The target is an acetyltransferase from Bacillota.

Target sequence: MEYKEGKNRIYAVNDEGTEVGEVTFVPTGEDMFIIDHTGVDDVARGQGIAQELVKRAVEKAKTEGKKIIPLCPFAKSEFSKKPEYQAVQADK

Starting nanobody, numbered sequentially along the chain: QVQLQESGGGLVQAGGSLRLSCAVSGIIFSDYNMYWYRQAPGKQRELVAIIATDGIAFYADSAKGRFTISRDNTKNTVYLQMDNLKPEDTAVYYCNAKEELNEYWGQGTQVTVSS

Predicted complex (target, then binder):
Amino acid sequence: MEYKEGKNRIYAVNDEGTEVGEVTFVPTGEDMFIIDHTGVDDVARGQGIAQELVKRAVEKAKTEGKKIIPLCPFAKSEFSKKPEYQAVQADK
Amino acid sequence: QVQLQESGGGLVQAGGSLRLSCAVSGIIFSDYNMYWYRQAPGKQRELVAIIATDGIAFYADSAKGRFTISRDNTKNTVYLQMDNLKPEDTAVYYCNAKEELNEYWGQGTQVTVSS
């Protein structure tokens, strides 16, 4: 599984070159972005892809000095479970 | 064929109100997050508001307290109620629908706020 960055997204590509999941962002303000969607194709579920996508979004925020607003339900759940993600969360 | 059609724009005096609508066809509307963006001349397109599939809304700082996003899944329509309008709200307003790997945009509706 390979993870790639696109314009306002990070996406997962399987060994066959097929995109099977993504996390998408909406920039807001100068130093924040919203995670507005996290999705994984049904056939690729259960492999930790969505968790890895959100993890990479958190790493992106740290590298860019930005904060995250986790809007989508999956991202909200991940931020609630993982205190280390809360370091980049805008206004808990 | 997927269509997003905005309406409700126009000329309004500062302090006034407008309600934008975006009628959506060709998708399962309830599966899509719905967005309002705007773009003023010479500026980048910017987020105004989001309403998620579960009905939770988010507002950009420029919209907080003045704008309200809502959706009616029985009419496949998203709305933006804009109150206390200011000249800086003058822009083309775009409706956007996004789920999983699919994203669609409307043609835009002009909002002009005179001082």

All structures here are models, and computation rather than measurement decides whether a change strengthens binding, weakens it or leaves it alone.

## Round 1: Positions 35, 50 and 100

With Y35->H/I50->Q/E100->D, the nanobody is predicted to bind far more weakly. In the starting design, its Y35 hydrogen-bonds to target D36, I50 rests against target I34 and L71, and E100 makes a backbone hydrogen bond with target H37. The variant cannot be placed reliably, so its contacts are unknown. A polar glutamine may suit the two hydrophobic target residues poorly, but the changes cannot be separated. The starting design remains the template, the design on which the next round builds.

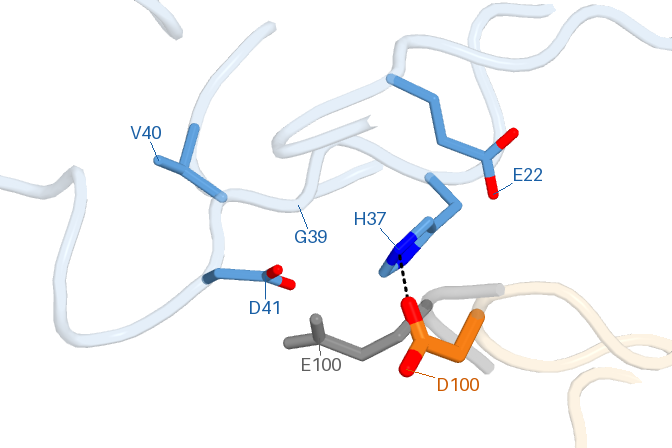
E100->D near target E22, H37 and D41, with the old side chain gray, the new one orange and target residues blue. Here and below, any dashes link polar atoms that lie close in one sampled model; a bond that most other predictions lack is treated as absent in the text.

## Round 2: Positions 56, 100 and 102

I56->Q/E100->G/N102->F is predicted to bind more tightly and becomes the template. In CDR2, I56 only grazes target L71 and K76, whereas glutamine lies against L71 and hydrogen-bonds to K76. In CDR3, glycine gives up the hydrogen bond with target H37 but removes a negative charge near target D41. Position 102 makes no lasting contact before or after. The new hydrogen bond and the relief of repulsion are both plausible contributors.

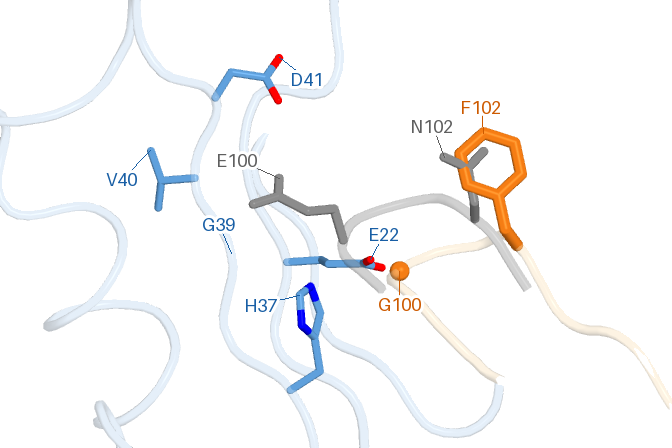
E100->G/N102->F with target E22, H37 and D41.

## Round 3: Positions 52, 58 and 98

The A52->S/F58->I/K98->R variant is predicted to bind much more weakly and is dropped. In the template, F58 in CDR2 covers target I34 and I69, K98 in CDR3 forms a salt bridge with target D36, and A52 has no stable contact. No dependable model of the variant complex emerges, and this round alone cannot show which change is responsible.

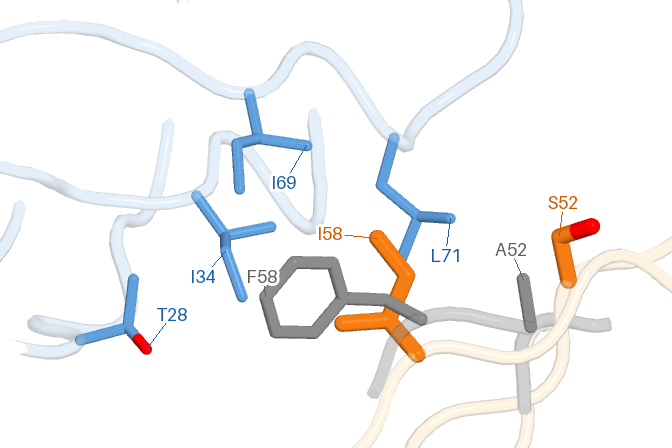
A52->S/F58->I with target T28, I34, I69 and L71.

## Round 4: Position 98

With K98->R alone, the nanobody is again predicted to bind far more weakly, so lysine stays. Arginine keeps the positive charge that pairs with target D36, yet the variant finds no convincing bound position. Charge is apparently not enough, and the broader guanidinium group may not fit where lysine's amine does. This change would suffice to explain round 3.

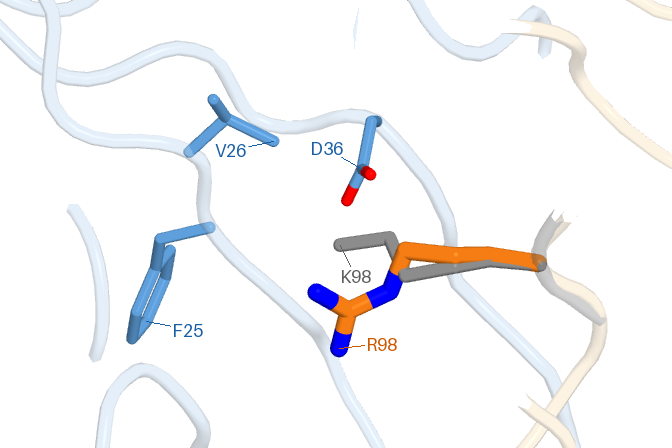
K98->R overlaid on the template's pose, beside target F25, V26 and D36.

## Round 5: Position 53

T53->Q is predicted to bind more weakly, and the template keeps threonine. Neither side chain at this CDR2 position touches the target consistently, so contacts do not explain the loss. An effect on loop shape is one possibility.

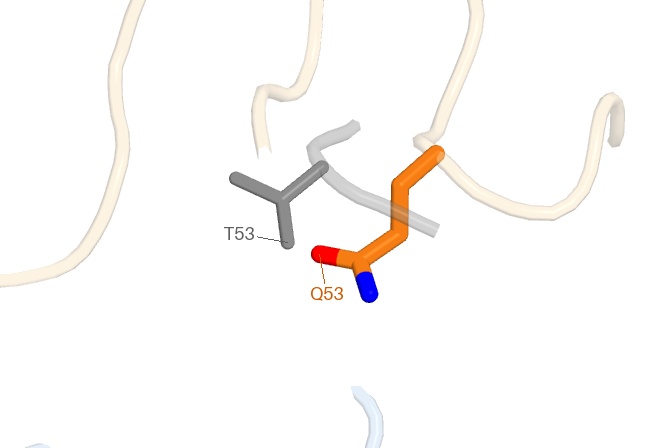
T53->Q, with no target residue near enough to draw.

## Round 6: Position 52

A52->S leaves predicted binding about the same and is not carried forward. Neither alanine nor serine engages the target steadily, although nearby Q56 loses its packing against target L71. Serine seems tolerated here, making it an unlikely cause of the loss in round 3.

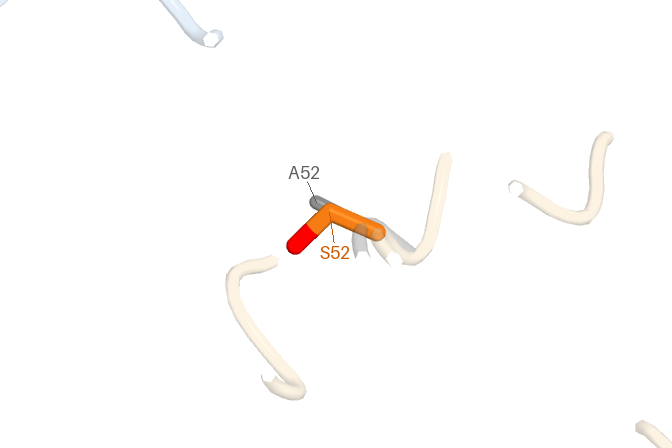
A52->S, with no target residue within drawing range.

## Round 7: Positions 33, 58 and 98

Combining N33->S/F58->M/K98->D gives a variant predicted to bind far more weakly, and the template stands. N33 in CDR1 normally hydrogen-bonds to the backbone of target D36, while K98 pairs with its side chain and F58 covers target I34 and I69. The new contacts cannot be modelled with confidence. Aspartate at 98 would turn an attraction into a repulsion, making it the leading suspect, though the other changes may contribute.

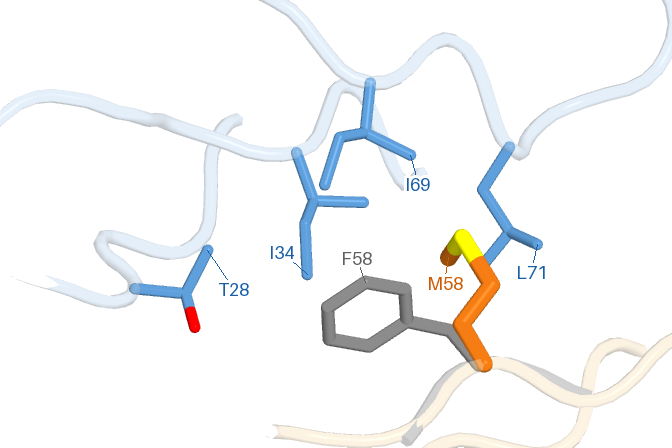
F58->M overlaid on the template's pose, with target T28, I34, I69 and L71.

## Round 8: Positions 50 and 100

I50->L/G100->K is predicted to bind more weakly and is set aside. In CDR2, I50 touches both I34 and L71 of the target, while leucine, equal in size but differently branched, keeps only L71. K100 merely brushes target E22 and forms no salt bridge. The lost hydrophobic contact may matter, but neither change is tested alone.

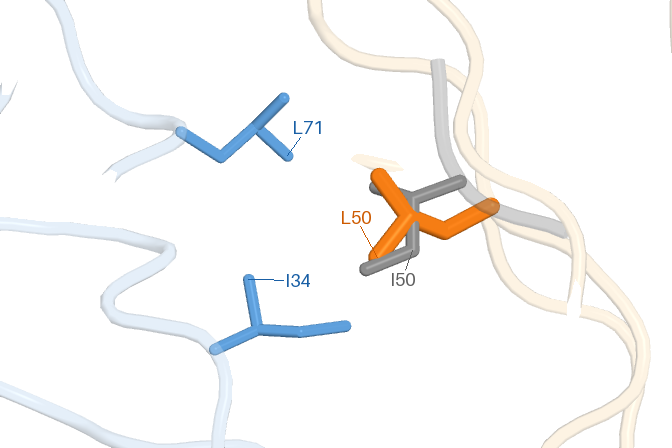
I50->L beside target I34 and L71.

## Round 9: Position 101

After L101->I, predicted binding is essentially unchanged, and leucine stays. This CDR3 residue lightly touches target R9, E19 and E22, and isoleucine skims only E22. Such loose contact with charged residues probably gives little basis for preferring one hydrophobic isomer.

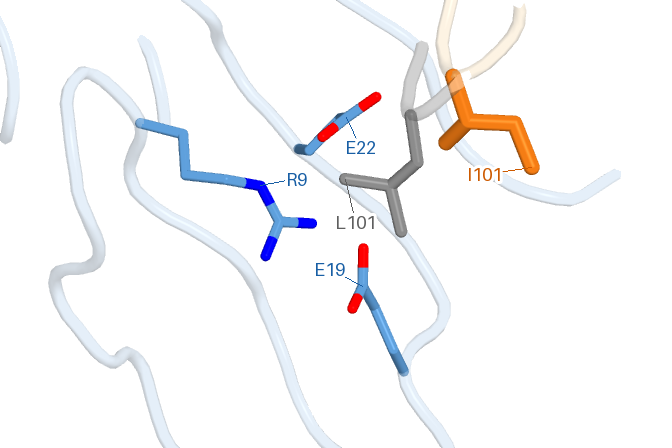
L101->I near target R9, E19 and E22.

## Round 10: Positions 58 and 99

The F58->I/E99->R variant is predicted to bind more tightly and takes over as the template. I58 keeps the contacts with target I34 and I69 and adds L71. Binder A52 now also meets L71, while N33 loses its hydrogen bond to target D36. A smaller aliphatic side chain may let CDR2 settle better on this hydrophobic patch. Position 99 has no steady contact either way, although its charge reversal could help near an acidic surface, so the credit remains open.

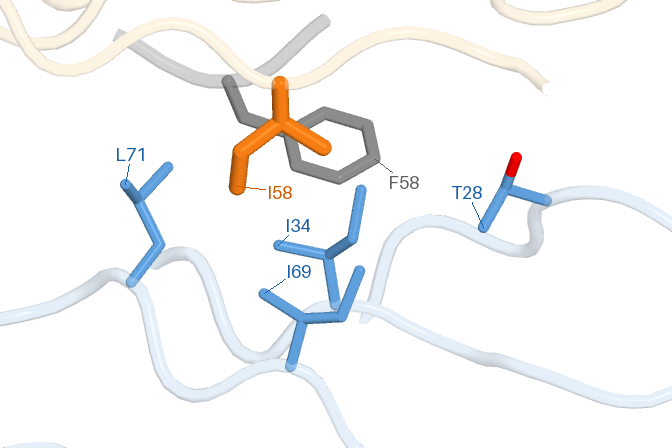
F58->I with target T28, I34, I69 and L71.

## Round 11: Position 58

With I58->V, the nanobody is predicted to bind more tightly, and valine is carried forward. Though one carbon smaller, it still reaches target I34, I69 and L71, and the hydrogen bond from binder N33 to the target D36 backbone returns. Valine appears to cover the patch while allowing CDR1 to sit properly.

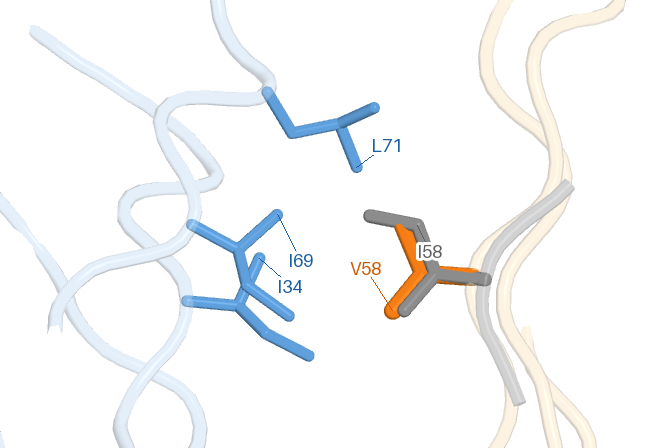
I58->V against target I34, I69 and L71.

## Round 12: Position 35

Y35->E is predicted to bind more tightly and enters the template. The local contacts do not explain this: a hydrogen bond from CDR1 to target D36 gives way to a negative charge beside that same aspartate. Elsewhere, binder K98 gains packing against target V26 and L101 against target R9, while I50 loses target I34. Removing the bulky ring may permit a shift that outweighs the repulsion.

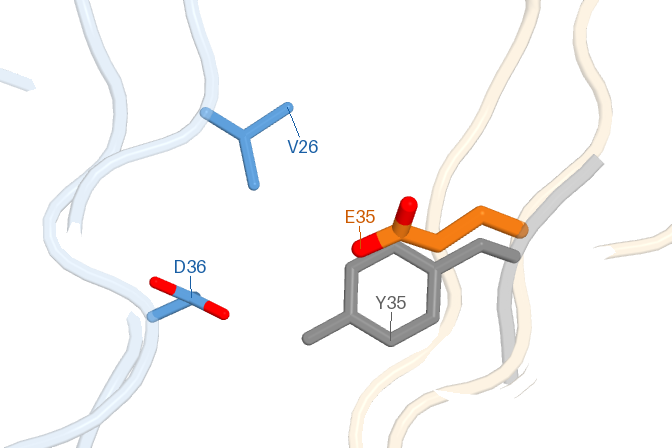
Y35->E beside target V26 and D36.

## Round 13: Positions 31, 56 and 98

D31->G/Q56->I/K98->P yields a design predicted to bind much more weakly, which is discarded. In the template, D31 in CDR1 has no regular partner, Q56 contacts target L71 and K76, and K98 contacts target V26 and D36. There is no trustworthy structure for the variant complex, but isoleucine's side chain cannot hydrogen-bond, and proline cannot form a salt bridge and may distort CDR3. Given round 4, losing lysine is probably enough.

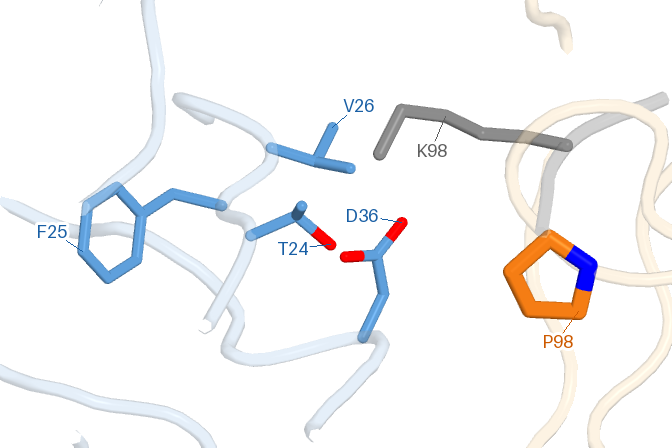
K98->P with target T24, F25, V26 and D36.

## Round 14: Positions 33 and 100

With N33->R/G100->E, the nanobody is predicted to bind far more weakly, so neither change is kept. Its placement on the target is uncertain. Arginine may be too large for the spot where N33 meets the target D36 backbone. Glutamate replaces a glycine that skims target E22, T24 and H37, and brings negative charge back to an acidic region. Either could hurt.

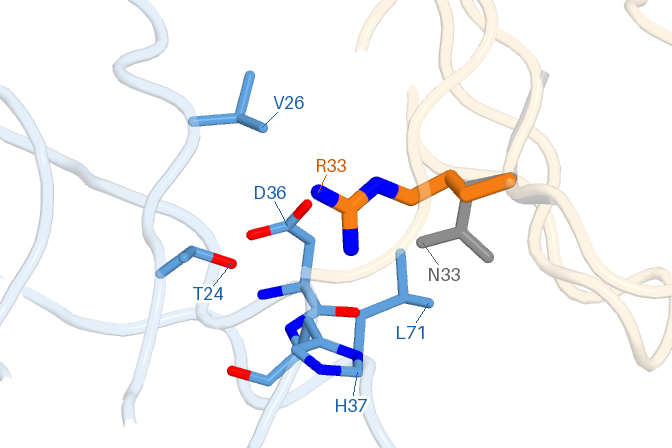
N33->R overlaid on the template's pose, with target T24, V26, D36, H37 and L71.

## Round 15: Positions 98, 100 and 101

K98->H/G100->Y/L101->N is predicted to bind far more weakly, leaving the template as it is. Without a reliable model of the complex, the reasons are inferred. Histidine, shorter and mostly neutral, is a poor substitute for lysine opposite target D36. Tyrosine adds bulk near target E22 and H37, and asparagine may forfeit leucine's packing against target R9.

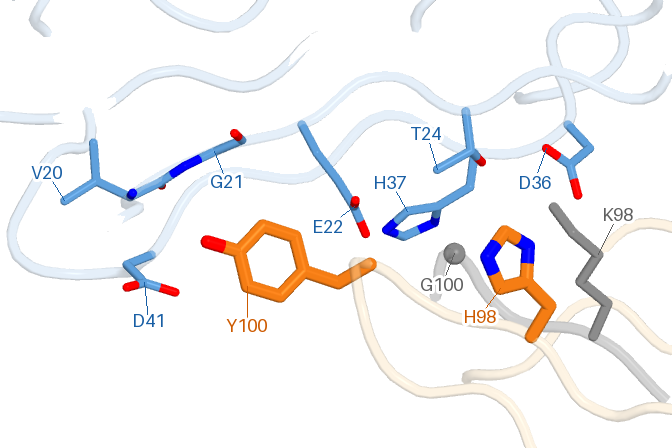
K98->H/G100->Y with target E22, T24, D36, H37 and D41.

## Round 16: Positions 35, 56 and 99

The E35->I/Q56->D/R99->L variant is predicted to bind more tightly and becomes the template. I35 removes the negative charge beside target D36 and lightly touches target V26. D56 stays against target L71 and replaces the hydrogen bond to target K76 with salt bridges to both K76 and K92. L99 rests on target H37, which arginine only grazed. Binder K98 also gains packing against D36, while framework L47 loses its contact with V26. Each change makes chemical sense, but none is isolated.

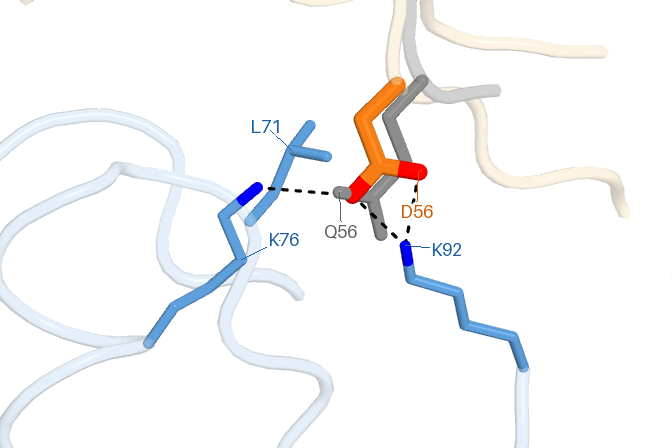
Q56->D with target L71, K76 and K92.

## What this target wants

The round 16 design is the best overall and is predicted to bind far more tightly than the starting nanobody, with a confidently modelled interface.

Final sequence: QVQLQESGGGLVQAGGSLRLSCAVSGIIFSDYNMIWYRQAPGKQRELVAIIATDGDAVYADSAKGRFTISRDNTKNTVYLQMDNLKPEDTAVYYCNAKLGLFEYWGQGTQVTVSS

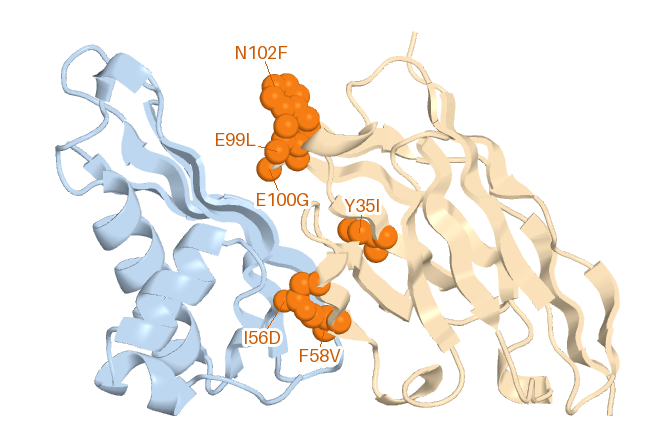
The whole final complex, with the target pale blue, the nanobody pale orange and side chains that differ from the start as orange spheres.

The predictions favor a binder that holds target D36 in two ways, with lysine at 98 pairing with its side chain and asparagine at 33 hydrogen-bonding to its backbone. Over the target's hydrophobic I34, I69 and L71, they favor compact aliphatic residues in CDR2: I50, A52 and V58. Acidic residues suit the neighboring target lysines, with binder D54 pairing with K76, and D56 with K76 and K92. In CDR3, L99 lies against target H37, while L101 lies against target R9 and makes a backbone hydrogen bond with target E22.

Above all, the predictions argue against replacing K98, even with arginine. Glutamine at 53 is also disfavored. Replacing N33, I50 or G100 looks risky, although that evidence comes only from combined changes. At position 35, the predictions prefer glutamate to the bulky tyrosine despite its charge, and the best design carries an uncharged isoleucine.